# Reading a thioredoxin surface, one side chain at a time

A phenylalanine sits in a loop on the surface of a thioredoxin from Eubacteriales, with a strand leading into the loop and a helix following it. This site is our target, and the binder is an 89-residue helical miniprotein. Every structure and binding outcome here is a computer prediction, with nothing measured at the bench.

Target sequence: MLTELTNQNYNEVFSTEKPLVVEFYSPTCTHCKRTEAGLNEVAEEQGENVVIAKCDITANPALAQQYDVTQLPTLLFIKNGDIREKLVGFTHKLIIAENIKKLV

Starting binder: GDEEEEKLEDVKSYIKYLAKKYAEKKGIKIENLEKIDKEALKERVDLLKNIKKEDISKENYEIFKKLSKDSDEEDIKKLLKYLDEKFEN

This is the structural model for those sequences.
């Protein structure tokens, strides 16, 4: 299960030293559901080696604005607070895994 | 049906990713990189037909080949043929 990112836990989630992946999504976004399925598979495969979170932009519009999220889904690949990659639209699990590997 | 549409979206996702990485490596500007329509697919395929063997890892080629092998899309088939010629030695 992916961690739900909100303003309440933002600092905790972003403080990780592990690779961090954040999906920005909405409940009605079909491509988000397919991307999230791939994220769940990667999370199971990687276990404790990565933090994977998701953020509902309808519930957290300020976070979406902060990261300039204009299309869904948007994936951010983050290490030590630095955004290393931003991918927009449906993203296949093999691409997700490759970009996590680059953060190690 | 839905399975074939998902396979096409898988391939399009990977082509978009490869085009992005190649353009970044070469300093090439791609407008509307986030678009997923048919014109965007053709532009990405046309861009990737300039790729050389050293510009793409063997791993990324194999992933693309796996995703695109059964595609009916002409532009995708042409790209696969082009890349096969670069790696089939």
């Amino acid at each position: 299960m992916l961690t739900e990112l909100t303003n309440q836990n933002y600092n905790e989630v972003f403080s990780t030293e592990k690779p961090l992946v954040v999906e920005f999504y909405s409940p009605t976004c079909t491509h988000c559901k397919r991307t999230e399925a791939g994220l769940n598979e990667v999370a199971e495969e990687q276990g404790e080696n990565v933090v994977i979170a998701k953020c509902d932009i309808t519930a957290n519009p300020a976070l979406a604005q902060q990261y300039d999220v204009t299309q869904l889904p948007t994936l951010l690949f983050i290490k030590n607070g630095d955004i290393r990659e931003k991918l927009v639209g449906f993203t296949h699990k093999l691409i997700i895994a490759e970009n996590i590997k680059k953060l190690v | 049906g839905d399975e074939e549409e998902e396979k096409l979206e898988d391939v399009k996702s990977y082509i978009k990713y490869l085009a992005k990485k190649y353009a970044e490596k070469k300093g090439i500007k791609i407008e509307n990189l986030e678009k997923i329509d048919k014109e965007a697919l053709k532009e990405r395929v046309d861009l990737l037909k300039n790729i050389k063997k050293e510009d793409i890892s063997k791993e990324n080629y194999e992933i693309f080949k796996k995703l695109s092998k059964d595609s009916d899309e002409e532009d995708i088939k042409k790209l696969l043929k082009y890349l096969d010629e670069k790696f089939e030695n």

Each round makes one or more changes to the binder and compares the result with the reference, the best design up to that point.

## The first and third helices

Problem 1. Is changing glutamate 9 to glutamine, lysine 20 to arginine and glutamate 59 to leucine predicted to improve on the reference?

Solution. No, it is a large step backward. In the reference, Lys20 on the binder's first helix forms a salt bridge with the target's Glu85 and rests against Leu87. The binder's Glu9 and Glu59 only graze the target. The variant has no reliable placement, and no single change can be blamed.

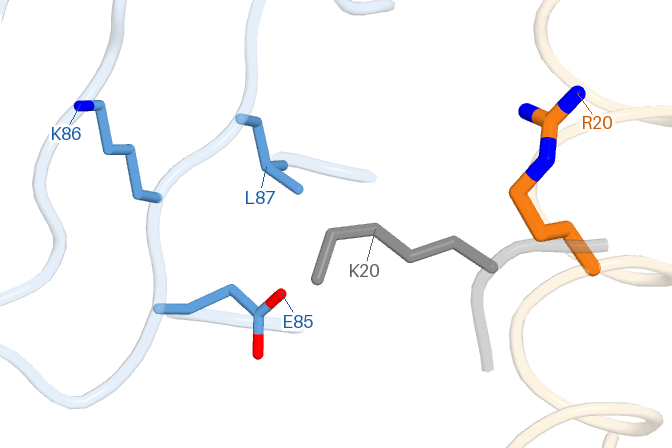
Lysine 20 to arginine near the target's Glu85, Lys86 and Leu87, with the old side chain gray, the new one orange and target residues blue. Here and below, any dashes link polar atoms that lie close in one sampled model; the discussion ignores those that don't recur across predictions.

Problem 2. Is serine 13 to leucine a predicted gain, loss or neutral change?

Solution. A large loss. Ser13, on the first helix, hydrogen bonds to the backbone of the target's Phe90 and His92 and nestles against Phe90. Leucine is bulkier and has no hydroxyl, which probably explains why the model cannot settle on a bound arrangement.

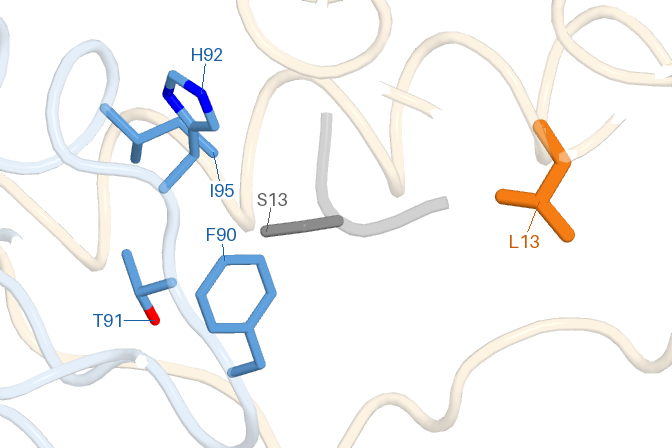
Serine 13 to leucine, overlaid on the reference pose beside the target's Phe90, Thr91, His92 and Ile95.

Problem 3. Is it true that asparagine 60 to aspartate would impair predicted recognition?

Solution. True, recognition is expected to suffer. Asn60, on the third helix, brushes the target's Glu98, and the variant's position is uncertain. Putting a negative charge beside a glutamate is a plausible cause.

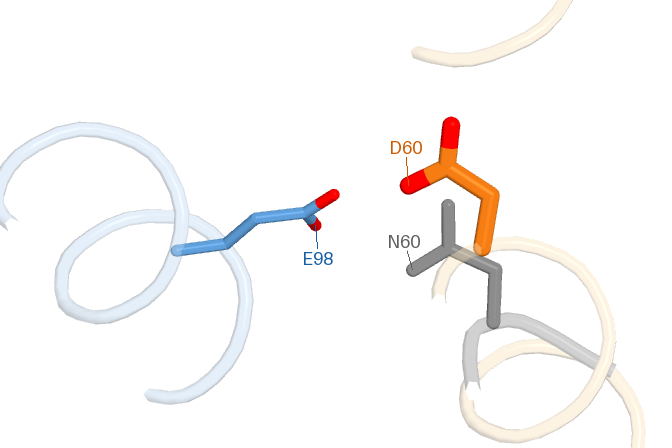
Asparagine 60 to aspartate beside the target's Glu98.

## The middle of the first helix

Problem 4. Suppose we swap lysine 16 to arginine: is that a predicted upgrade?

Solution. Yes, a large one, and the variant becomes the reference. Lys16 hydrogen bonds to the backbone of the target's Val88, whereas Arg16 bonds to the backbone of Phe90. Arginine keeps the positive charge, and its longer reach and flat, donor-rich tip may suit this loop better.

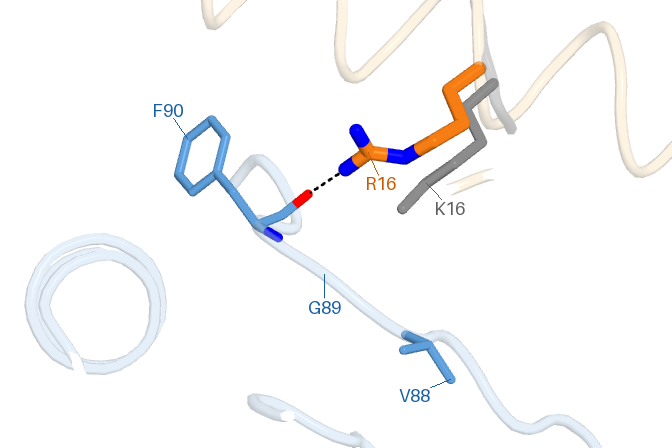
Lysine 16 to arginine near the target's Val88, Gly89 and Phe90.

Problem 5. Are arginine 16 to asparagine, tyrosine 17 to histidine and isoleucine 63 to lysine together bad news for binding?

Solution. Yes, predicted binding suffers badly. In the reference, Arg16 holds the target's Phe90 backbone and Ile63 leans on its Leu94. The binder's Tyr17 lies against the target's Leu87, Ile95 and Glu98 while hydrogen bonding to Glu98, Asn99 and Lys102. Two side chains shrink and a greasy one becomes charged, so any of them could explain the lack of a dependable pose.

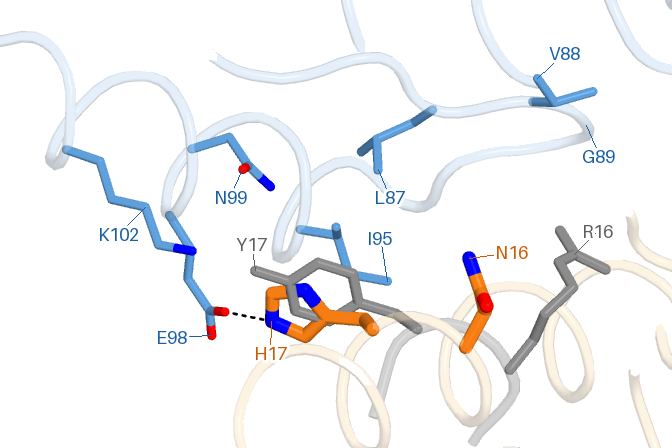
Tyrosine 17 to histidine and arginine 16 to asparagine near the target's Leu87, Val88, Ile95, Glu98, Asn99 and Lys102.

## Around the target's Arg34 and His92

Problem 6. How does glutamate 6 to lysine alter recognition?

Solution. Predicted recognition worsens. Both side chains, early in the first helix, rest against the target's Arg34, and the binder's Glu9 even gains contact with Phe90. The likely cost is electrostatic, since a positive charge now neighbors an arginine.

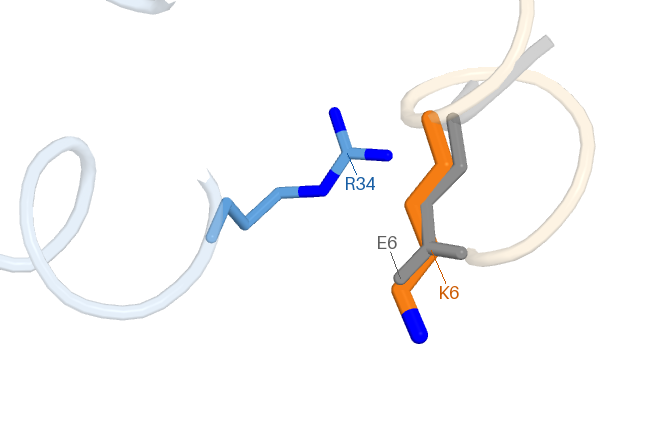
Glutamate 6 to lysine beside the target's Arg34.

Problem 7. Would glutamate 9 to valine improve on the reference?

Solution. No, the prediction takes a large step backward. In the current reference, Glu9 forms a salt bridge with the target's Arg34, and with valine no convincing complex emerges. Valine cannot pair with a charge and is a poor helix former, and either could matter.

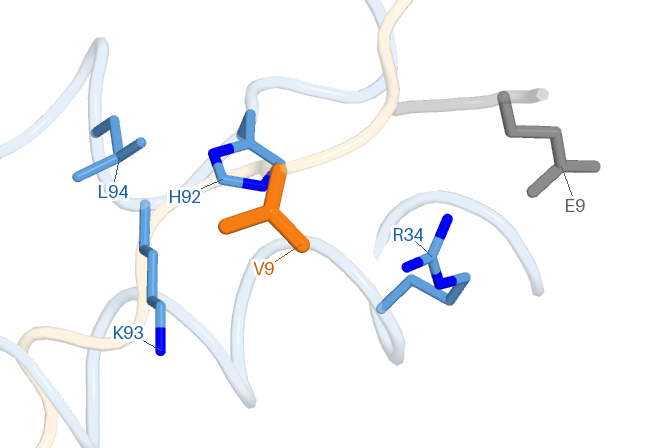
Glutamate 9 to valine, overlaid on the reference pose near the target's Arg34, His92, Lys93 and Leu94.

Problem 8. Should serine 13 to asparagine be labelled a gain, a loss or neutral?

Solution. A large predicted loss, with no trustworthy pose. Asparagine can hydrogen bond, yet it does not stand in for serine against the backbone of the target's Phe90 and His92. Polarity alone seems insufficient, and size or geometry probably matters too.

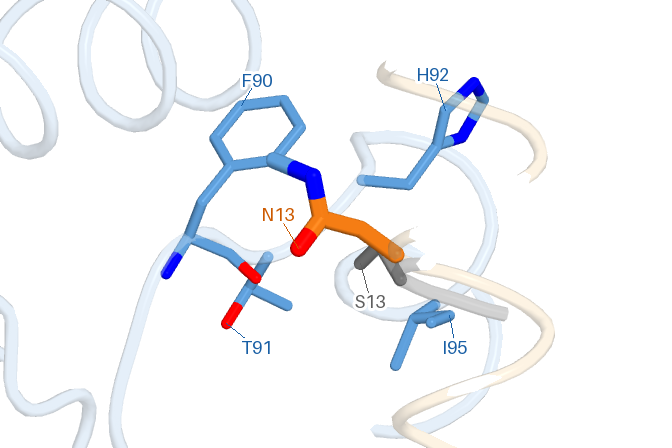
Serine 13 to asparagine beside the target's Phe90, Thr91, His92 and Ile95.

## The fourth helix and the length of the first

Problem 9. Is it true that the binder's lysine 86 to leucine would impair recognition?

Solution. Not true: predicted recognition improves, and this becomes the reference. Neither side chain at this fourth-helix position keeps in contact with the target. Elsewhere, the binder's Tyr17 now also presses against the target's Asn99. The effect is presumably indirect, and the contacts do not show how it arises.

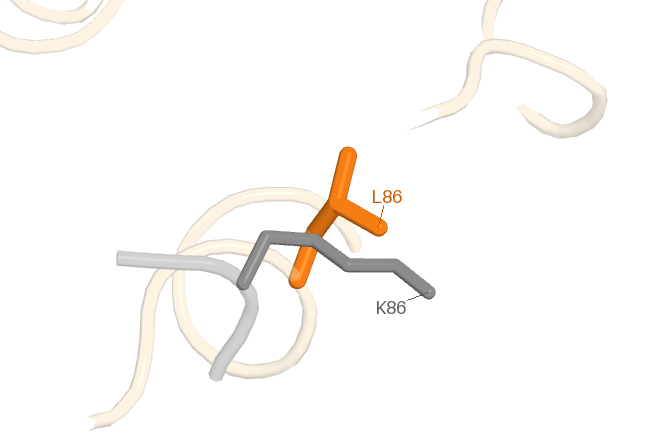
The binder's lysine 86 to leucine, with no target residue close enough to draw.

Problem 10. Suppose we swap lysine 21 to leucine: is that an upgrade?

Solution. No, a predicted downgrade. Lys21, on the first helix, forms a salt bridge with the target's Glu85 but also sits near the like-charged Lys102. Leucine only grazes Lys102, and the binder's Tyr17 stops packing against the target's Asn99. In this setting, those losses seem to outweigh any relief from repulsion.

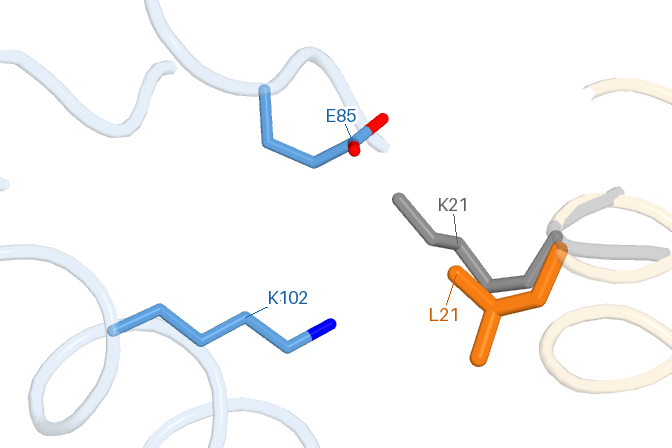
Lysine 21 to leucine near the target's Glu85 and Lys102.

Problem 11. Is serine 13 to valine bad news for binding?

Solution. Yes, very bad news in the prediction, with no settled placement. Even modestly sized valine adds branching and gives up the hydroxyl that serine offers the target's Phe90 and His92 backbone. Together with leucine and asparagine, it suggests a tight spot that wants a tiny polar group.

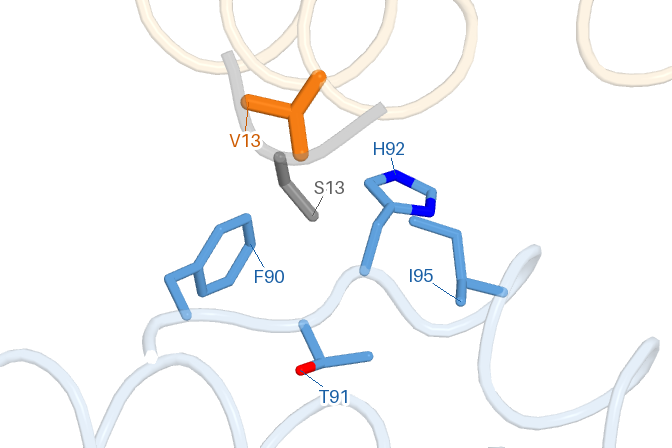
Serine 13 to valine beside the target's Phe90, Thr91, His92 and Ile95.

## Along the target's strand, from Glu85 to Val88

Problem 12. How does lysine 20 to asparagine alter recognition?

Solution. It worsens in the model. Lys20 pairs with the target's Glu85 and lies against Leu87, while asparagine, probably too short and lacking the charge, makes no lasting contact. The binder's Tyr14 gains a hydrogen bond to the target's Glu98, but Tyr17 loses its packing against Asn99.

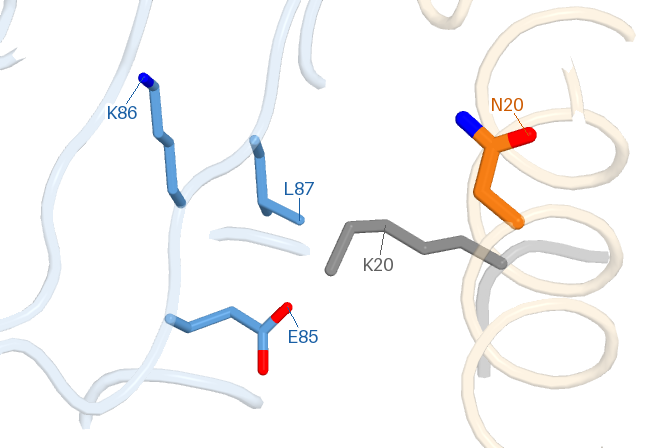
Lysine 20 to asparagine near the target's Glu85, Lys86 and Leu87.

Problem 13. Do leucine 8 to phenylalanine, arginine 16 to lysine and glutamate 34 to tyrosine together improve on the reference?

Solution. No, they are a large predicted step backward, and the pose becomes unreliable. Leu8 has no regular target contact, and Glu34, in a binder loop, skims the target's Gln71 and Val88. Arg16 in this reference bonds to the backbone of both Val88 and Phe90 on the target. Undoing round 4 makes lysine a natural suspect, but the changes cannot be separated.

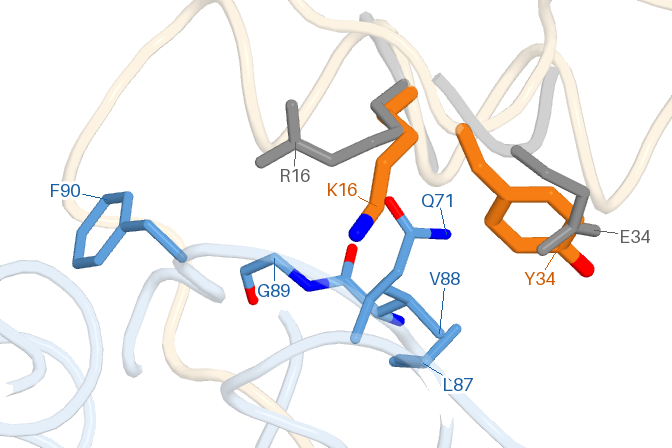
Arginine 16 to lysine and glutamate 34 to tyrosine, overlaid on the reference pose near the target's Gln71, Val88 and Phe90.

Problem 14. Is glutamate 24 to asparagine a gain, a loss or neutral?

Solution. A large computed loss. Glu24, on the first helix, sits near the target's Glu85, so removing its charge looks helpful on paper. Yet the variant cannot be placed with confidence. The contacts do not explain this, though asparagine's weak taste for helices might contribute.

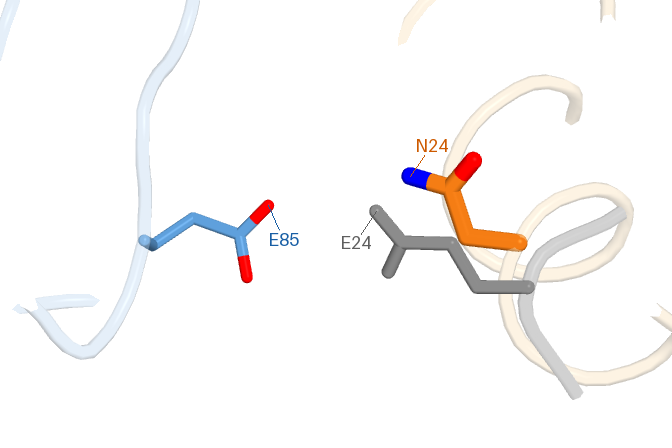
Glutamate 24 to asparagine near the target's Glu85.

## The target's loop and the surfaces around it

Problem 15. Is it true that glutamate 9 to aspartate, arginine 16 to histidine and tyrosine 17 to glutamine together would impair recognition?

Solution. True, predicted recognition is severely impaired, and no clear pose remains. In this reference, Glu9 leans on the target's Phe90, Arg16 bonds to the Val88 and Phe90 backbone, and Tyr17 spans Leu87 and the following helix. All three replacements are shorter, so lost reach is a reasonable guess, though their separate effects are unknown.

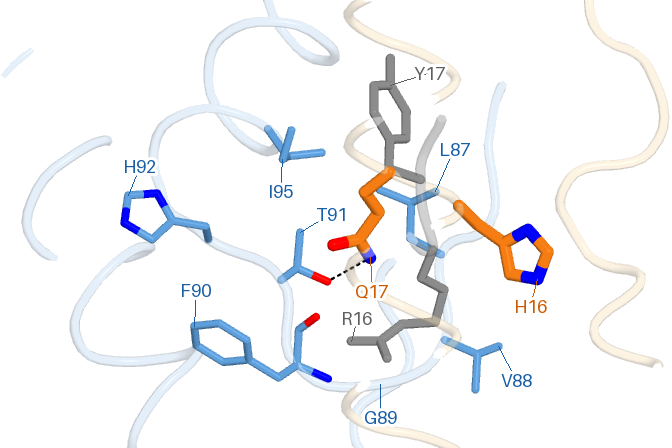
Tyrosine 17 to glutamine and arginine 16 to histidine near the target's Leu87, Val88, Phe90 and Ile95.

Problem 16. Suppose we combine lysine 21 to leucine, glutamate 34 to tyrosine and asparagine 60 to glutamine: is that an upgrade?

Solution. Yes, a predicted upgrade, and all three carry into the new reference. Tyr34 packs against the target's Gln71 and Val88, which glutamate only skimmed. Gln60 lies against the target's Glu98 and hydrogen bonds to it, where the shorter asparagine hardly reached. Leu21 gives up the salt bridge and just brushes the target's Glu85 and Lys102.

Elsewhere, the binder's Tyr14 gains a hydrogen bond to the target's Glu98, and its Glu59 a salt bridge with the target's Lys101. Leu21 alone was unfavorable, and Tyr34 appeared in an unfavorable group, so the credit belongs to the combination.

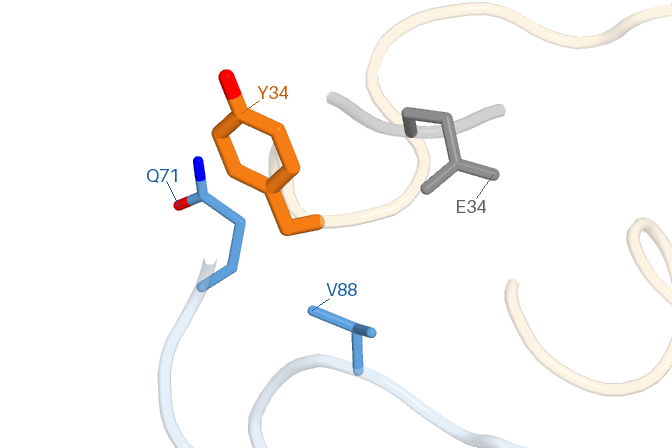
Glutamate 34 to tyrosine beside the target's Gln71 and Val88.

Problem 17. Is lysine 66 to methionine bad news for binding?

Solution. No, the predicted news is about neutral, and the reference stays. Lys66, on the third helix, has no stable target contact. Methionine just reaches the target's Leu94, apparently too lightly to matter.

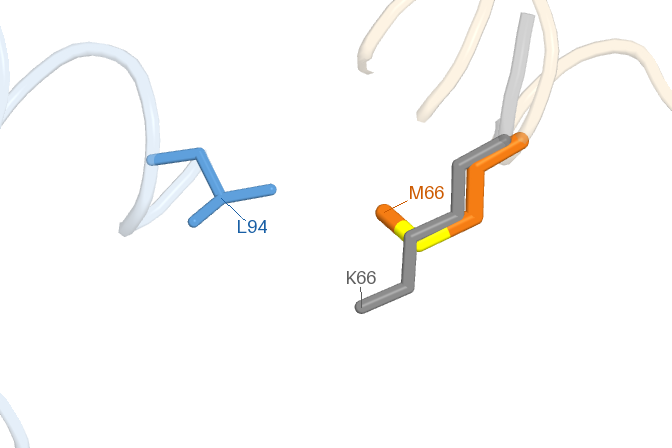
Lysine 66 to methionine near the target's Leu94.

Problem 18. How does aspartate 10 to tyrosine alter recognition?

Solution. Predicted recognition worsens sharply. Asp10, on the first helix, forms a salt bridge with the target's Arg34 and rests on His92, and tyrosine keeps only the His92 contact. The binder's Glu6 also leaves the target's Arg34, and Ser13 loses its bond to the His92 backbone. The bulky, uncharged ring seems to unsettle its neighbors.

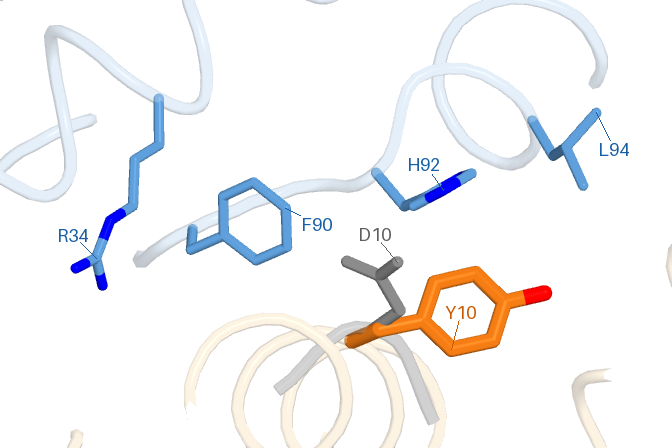
Aspartate 10 to tyrosine near the target's Arg34, Phe90, His92 and Leu94.

## What this surface asks of a binder

The best design is the reference from round 16, which has a confidently modelled interface and is predicted to bind far better than the start. It carries lysine 16 to arginine, lysine 21 to leucine, glutamate 34 to tyrosine, asparagine 60 to glutamine and lysine 86 to leucine.

Final binder: GDEEEEKLEDVKSYIRYLAKLYAEKKGIKIENLYKIDKEALKERVDLLKNIKKEDISKEQYEIFKKLSKDSDEEDIKKLLKYLDELFEN

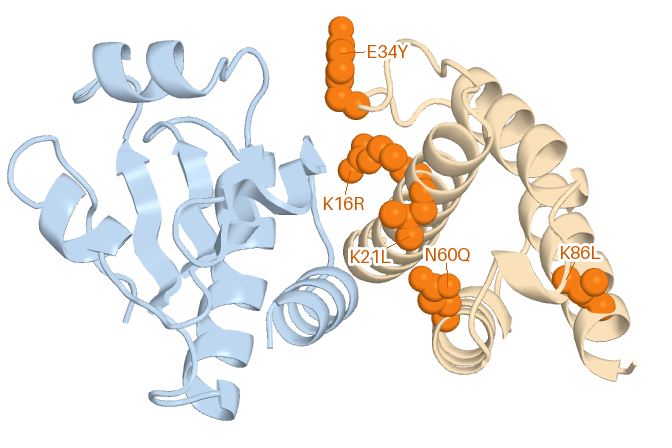
The final complex, with the target pale blue, the binder pale orange and side chains that differ from the start as orange spheres.

The predictions favor an interface carried mainly by the binder's first helix. Tiny, polar Ser13 and long Arg16 grip the backbone of the target's Phe90 loop. Acidic residues at binder positions 6, 9 and 10 face the target's Arg34, while long, positive Lys20 meets its Glu85 and Leu87.

Tyr14 and Tyr17 supply rings for the target's Ile95 and hydroxyls for its polar neighbors, although neither is tested alone. Around the rim, the favored design sets Tyr34 against the target's Gln71 and Val88, Gln60 against Glu98, Glu59 against Lys101 and Ile63 against Leu94.

The predictions argue against enlarging Ser13, trading Asp10 for a bulky ring, shortening Lys20, or adding like charges beside the target's Arg34 and Glu98. They also caution against judging by contacts alone: the binder's Leu86 is favored without steadily touching the target, and Glu24 is preferred to asparagine despite an apparent charge clash.